# Fitting a minibinder to a DUF3224 protein

The target is a DUF3224 domain-containing protein from the Terrabacteria group, and the sequence used here may be just one domain of it. The binding site combines several strands with their neighboring loops, and a 78-residue minibinder meets it with two helices. All structures and outcomes described here come from computation, and none has been measured in an experiment.

Target sequence: MLGEKIGSMQQTTRDKLLPGNGALPRFETTAQGSGTLAGTEVNGMATYTADMRADGTVYGECPNQGVVMAADGIATFTATGIGTFTEDGGAIFKGVVYFQASAPSLLSLNGKAIVYDWVVDPEGNASWDLWEWK

Starting binder: SDEEARVEAVERQLRIIRRAMRAIRRMEKNAEYYDDEERKEWERNIREYERRMRRQYSLLMAQLRIYRRRLRRKKKKQ

Predicted complex (target, then binder):
């Protein structure tokens, strides 16, 4: 039950390997960029951590460590996602994001479950596409 | 068969490790550092992951050889 596409952003990412006990990587990614959200031009930045699991999936979390900024204010967000590394060394995630918006232009984001695709290429360029889960 | 499932499970784990190796090499290729301390920490972490991945890969390869031998013996009896 996906509604309208409500956002599309292009971002650049920077990764940092985190120490861990096992062979599968734990990492932190910082992303920043710009796009459109709820019909409004925004800039955004976020930091998330991700863990590769034994089944080959990667679980990512951004616990209130994301923000989008419009001309009239901000919205902060929390997200989770599950994904994989791609054959060429990038990553794909699917998940849910929850916004807490104070900017008048972004208020329609409040109270919604919003699903996304997050696709990172091997160069660290990423696209974030968002739909309302109705 | 049980033997086929065991071979497939080990093969899947080997692919997972290969994908992880590729991912950390791409992260390293694209890495940017603020200073030498950050660079050294990053290099230490990647060396540790590579060491663990190589060890696990070796162990899985040895296990795969055992399961493939069992599967060949089962097929020969058929």
């Amino acid at each position: 039950m996906l509604g309208e596409k409500i956002g599309s952003m292009q971002q650049t990412t920077r990764d940092k390997l985190l120490p861990g006990n096992g062979a599968l990587p734990r990492f932190e990614t910082t992303a920043q960029g710009s796009g459109t959200l709820a019909g409004t031009e925004v800039n955004g930045m976020a930091t998330y951590t991700a863990d590769m699991r034994a089944d080959g999936t990667v679980y990512g979390e951004c616990p209130n460590q994301g923000v989008v900024m419009a001309a009239d204010g901000i919205a902060t967000f929390t997200a989770t996602g599950i994904g994989t590394f791609t054959e060429d060394g990038g990553a794909i995630f699917k998940g849910v994001v929850y916004f807490q918006a104070s900017a008048p232009s972004l208020l329609s984001l409040n109270g919604k479950a919003i699903v996304y695709d997050w696709v990172v290429d091997p160069e660290g360029n990423a696209s974030w596409d968002l739909w309302e889960w109705k | 068969s049980d033997e086929e499932a065991r071979v497939e499970a080990v093969e899947r784990q080997l692919r997972i490790i290969r994908r992880a190796m590729r991912a950390i090499r791409r992260m390293e290729k694209n890495a940017e550092y603020y200073d030498d301390e950050e660079r050294k920490e990053w290099e230490r972490n990647i060396r540790e992951y590579e060491r663990r991945m190589r060890r696990q890969y070796s162990l899985l390869m040895a296990q795969l050889r055992i399961y493939r031998r069992r599967l060949r013996r089962k097929k020969k009896k058929q």

Binder helix 1 lies across the target's P25, M52 and F85 and reaches the loops holding A54, E87 and P122. Helix 2 follows the target from K16 to R26. Each variant carries one new mutation and is compared with the parent, the best design up to that point.

## The face of helix 1

Q: Binder N30 hydrogen bonds to the backbone of target P122. What does N30->Q do?

A: It gives a poorer predicted binder, so the starting design remains the parent. Q30 lies against target R14 and bonds to the D15 backbone instead, while binder M27 loses touch with target F85. Glutamine keeps the amide but adds a carbon, which may be too much reach here.

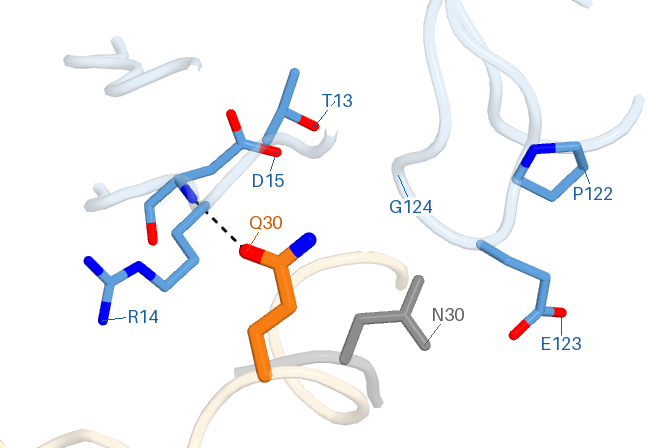
N30->Q near target R14, D15 and P122, with the old side chain in gray, the new one in orange and target residues in blue. Here and below, any dashes link polar atoms that lie close in one sampled model; the text goes by what most predictions agree on, which may be fewer bonds.

Q: Binder R19 forms a salt bridge with target E87 and a hydrogen bond to the F85 backbone. How does R19->L fare?

A: This variant is a better predicted binder and becomes the parent. L19 gives up both polar interactions but still rests against target E87. A compact hydrophobic side chain may suit this spot better than a flexible charged one, and leucine also favors a helix.

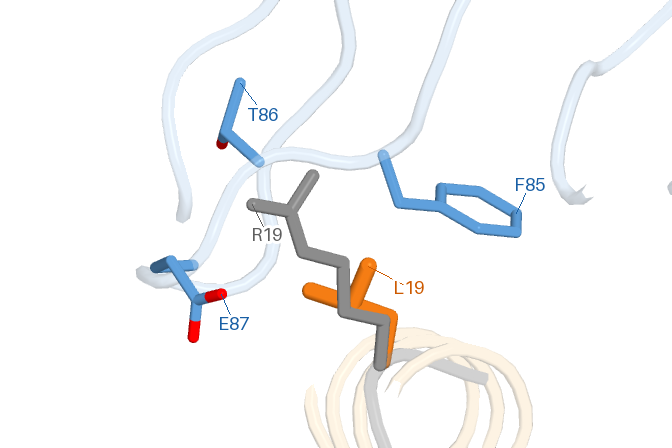
R19->L beside target F85, T86 and E87.

Q: Binder Q13 donates a hydrogen bond to the backbone of target A54. What happens with Q13->W?

A: The result is a far poorer predicted binder, and the mutation is dropped. The model cannot place the binder with confidence, so there are no new contacts to interpret. A bulky indole may simply not fit beside this target loop.

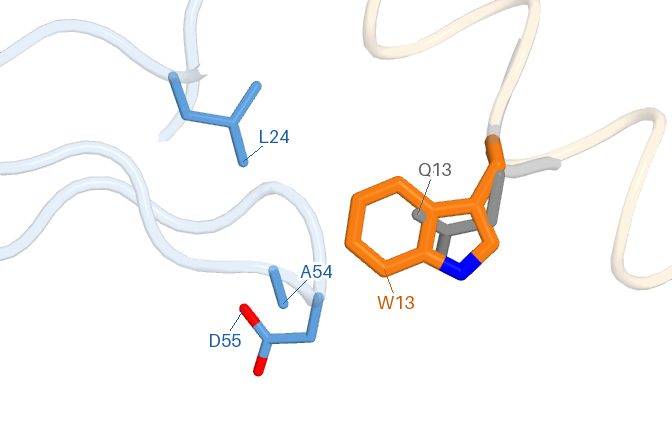
Q13->W near target L24, A54 and D55, with the variant laid onto the parent's pose.

Q: Binder A20 sits against target P25 and M52. What comes of A20->L?

A: A20 stays, because the variant is a much poorer predicted binder. No reliable pose emerges. The helix probably lies so close to the target here that a methyl group fits where leucine cannot.

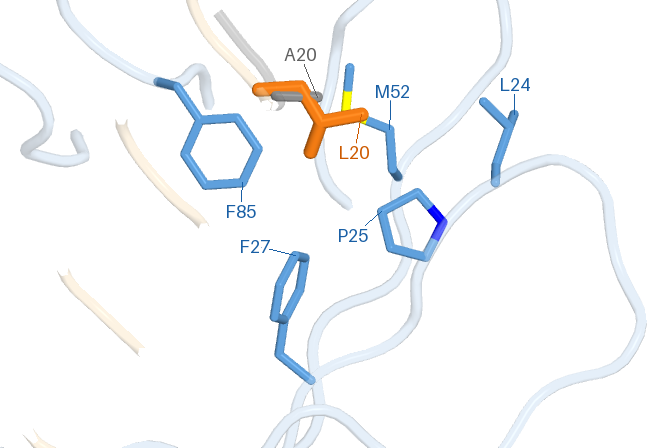
A20->L among target P25, F27, M52 and F85.

## Helix 2 at the K16 strand

Q: In the parent, binder W42 leans on target K16. How does W42->E compare?

A: It is about as good a predicted binder, and the parent is unchanged. E42 touches target K16 and L17 and hydrogen bonds to the L17 backbone. Binder A23 and I24 gain contact with target F27, while binder M27 leaves target F85. The large indole appears dispensable, but this exchange brings no net gain.

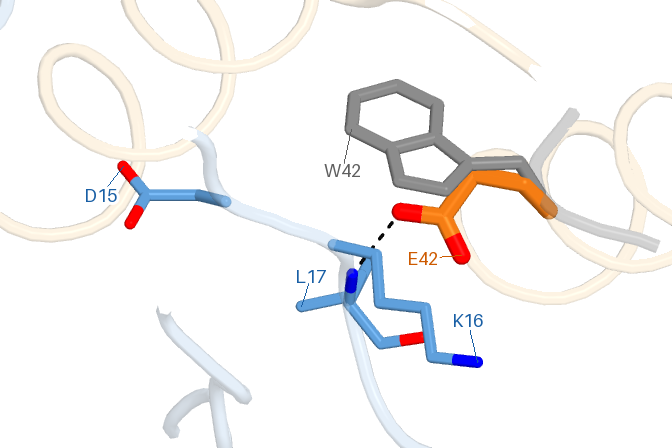
W42->E beside target D15, K16 and L17.

## Helix 1 near F85 and the E87 loop

Q: Binder R22 lies along target E87, D88 and G89, with a salt bridge to E87 and a hydrogen bond to its backbone. What is the effect of R22->D?

A: The mutation makes a poorer predicted binder and is set aside. D22 has no lasting contact with the target, and binder L19 shifts from target E87 to M52. Aspartate is probably too short to reach the loop, and its charge should be repelled by the acidic residues there.

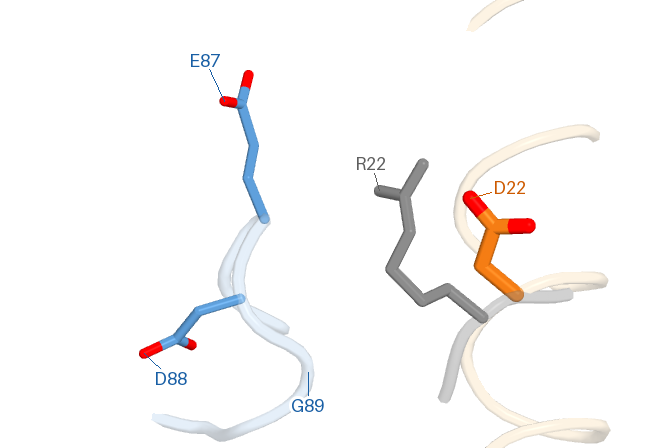
R22->D next to target E87, D88 and G89.

Q: Binder A23 touches the ring of target F85. Where does A23->L lead?

A: It leads to a poorer predicted binder, so alanine is retained. L23 still meets target F85, but binder R22 loses its bond to the target E87 backbone and binder R26 leaves target P122. The extra bulk likely nudges the helix away from these loops.

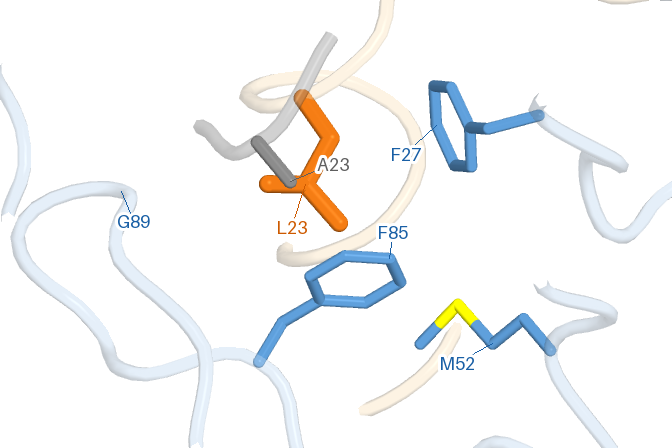
A23->L among target F27, M52, F85 and G89.

## The binder's loop and the start of helix 2

Q: Binder Y34, in the loop between the helices, has no consistent contact with the target. What does Y34->M change?

A: The variant is a poorer predicted binder and is not kept. M34 does not engage the target either. Contacts shift elsewhere, with binder Y33 meeting target R14 as binder E32 leaves it. The loop may rearrange, but the contacts offer no clear explanation.

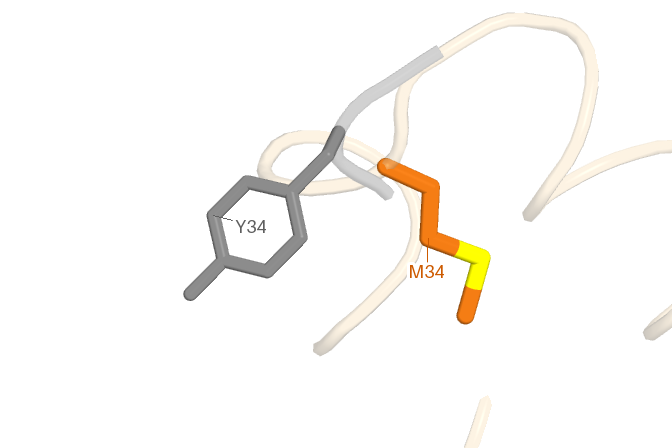
Y34->M with the old binder laid onto the new pose and no target residue close enough to be drawn.

Q: Binder N45 hydrogen bonds to the backbone of target L17 and rests against P19. How does N45->Q turn out?

A: It yields a far poorer predicted binder, leaving the parent in place. The model finds no dependable pose. Since both side chains end in an amide, length is the likely issue: a bond to the target backbone needs precise distance and direction.

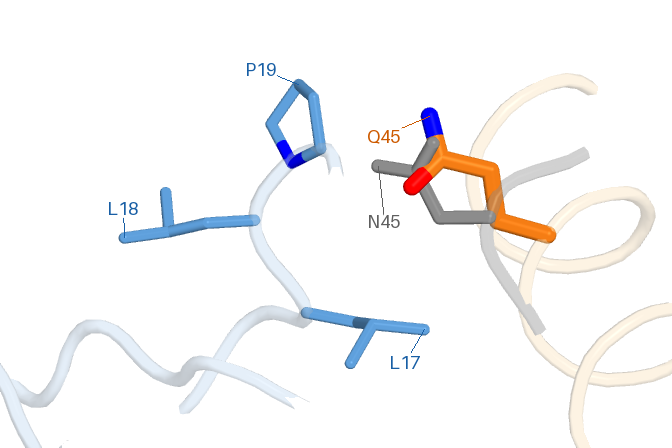
N45->Q alongside target L17, L18 and P19.

## The contact with E87

Q: Binder L19 rests against target E87. What about its isomer, through L19->I?

A: Isoleucine makes a poorer predicted binder, so leucine carries forward. I19 only grazes target M52 and F85, and binder R22 loses its salt bridge with target E87. Hydrophobicity alone is evidently not enough. Isoleucine branches closer to the backbone, which probably gives it a less suitable shape.

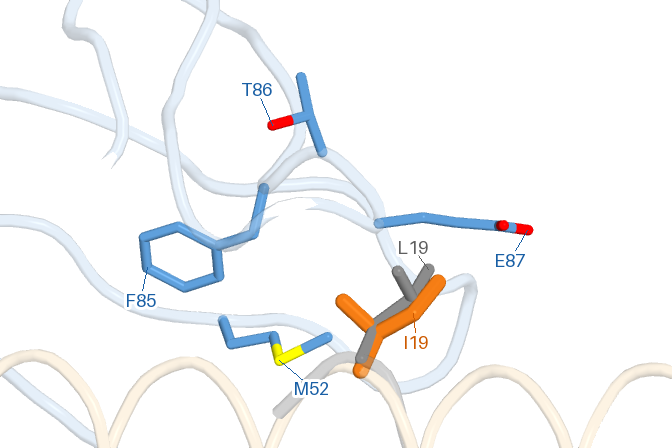
L19->I near target M52, F85 and E87.

## Around target R14 and K16

Q: Binder Y34 makes no regular contact with the target. How does an acidic replacement, Y34->D, do?

A: The variant is a comparable predicted binder, and Y34 stays. D34 also remains clear of the target, and the other contacts hold. The aromatic ring therefore seems unnecessary, though it is unclear why aspartate is tolerated when methionine is not.

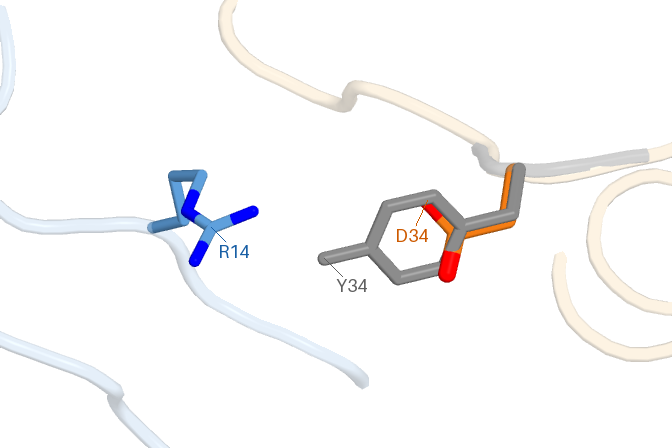
Y34->D with target R14 nearby.

Q: Binder E32, also in the loop, lies against target R14 and forms a salt bridge with it. What follows from E32->F?

A: As a predicted binder it is roughly level with the parent, which is retained. F32 keeps the contact with target R14 without the charge pairing, and binder R22 loses its salt bridge to target E87. An aromatic ring can lie favorably against arginine, which may offset these losses.

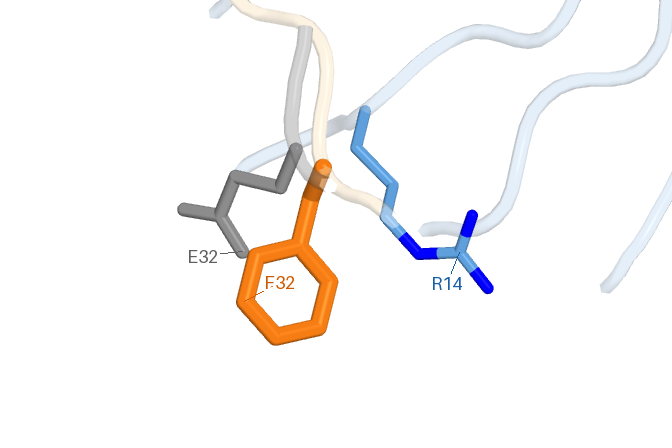
E32->F beside target R14.

Q: Binder W42 contacts target K16. What does W42->H bring?

A: It produces a better predicted binder, and this variant, which also carries L19, becomes the parent. H42 touches target K16 and L17 and hydrogen bonds to the L17 backbone. Binder N30 gains hydrogen bonds to target T13 and R14, while binder Q13 loses its bond to target A54. Glutamate reaches the L17 backbone too, so that bond alone cannot explain the gain. Histidine's compact ring may let the binder settle more closely along this strand.

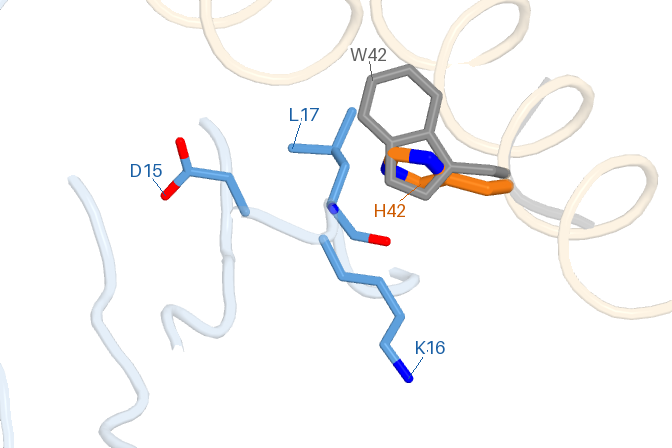
W42->H beside target D15, K16 and L17.

## Helix 1 from the M52 patch to the T13 strand

Q: Binder I16 nestles against target L24, M52, D55 and G56. What is the result of I16->A?

A: The variant is a poorer predicted binder, so I16 is kept. A16 reaches only target G56, and farther along the helix binder N30 loses its bonds to target T13 and R14. Isoleucine probably fills space over a partly hydrophobic patch and steadies the whole helix.

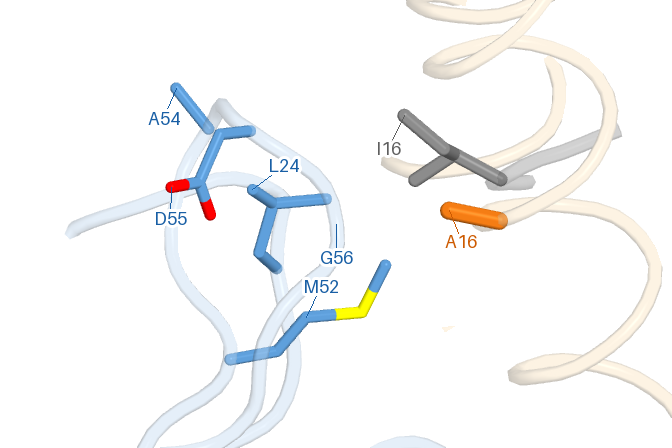
I16->A near target L24, M52, D55 and G56.

Q: The methyl group of binder A20 meets target P25 and M52. How does A20->S compare?

A: Serine gives a far poorer predicted binder and is discarded. S20 touches target M52 but no longer P25. Binder I24 loses target L17, and binder N30 loses its bonds to target T13. Burying a hydroxyl among nonpolar groups is likely costly. Taken with the leucine result, this suggests the position needs to be both small and nonpolar.

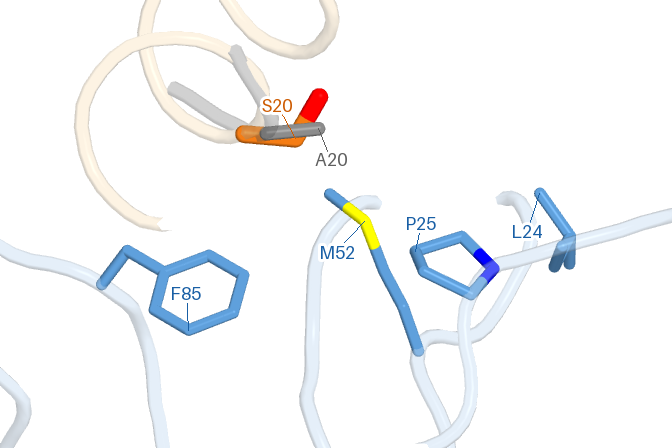
A20->S among target L24, P25, M52 and F85.

Q: In this parent, binder N30 hydrogen bonds with target T13, R14 and D15. What does N30->Q do in this setting?

A: It is a poorer predicted binder here as well, and N30 remains. Q30 bonds to the backbone of target T13 and D15 but not to R14, and binder E32 loses its salt bridge with target R14. In both settings, the shorter amide seems to fit better.

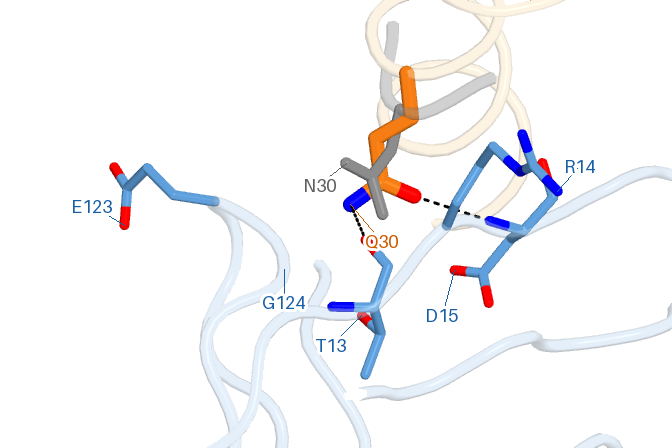
N30->Q alongside target T13, R14 and D15.

## What this target wants

The best design overall carries R19->L and W42->H. It is a far better predicted binder than the starting design, and its interface is modelled with confidence.

Final binder: SDEEARVEAVERQLRIIRLAMRAIRRMEKNAEYYDDEERKEHERNIREYERRMRRQYSLLMAQLRIYRRRLRRKKKKQ

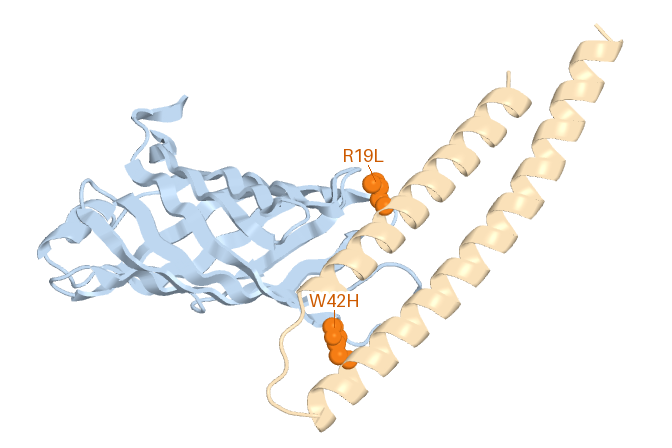
The whole final complex, with the target in pale blue, the binder in pale orange and the side chains that differ from the start as orange spheres.

On helix 1, the predictions favor a closely fitted nonpolar face over target L24, P25, M52 and F85. That means a substantial hydrophobic side chain at binder position 16, leucine at 19, and alanine at 20 and 23. Binder R22 supplies length and positive charge for the target's acidic E87 loop.

Along the target's T13 to L17 strand, the predictions favor compact side chains that can hydrogen bond: asparagine at binder positions 30 and 45, and histidine at 42. Binder I24, R26, M27, E38, I46, Y49, R52 and M53 also contact the target in the final model, but no variant tests their preferences. Binder loop positions 32 and 34 allow some changes without a predicted gain, although methionine at 34 is disfavored.

The changes to avoid in the binder, according to the predictions, are tryptophan at 13, alanine at 16, isoleucine at 19, aspartate at 22, added bulk at 20 or 23, a hydroxyl at 20, and lengthening either asparagine to glutamine.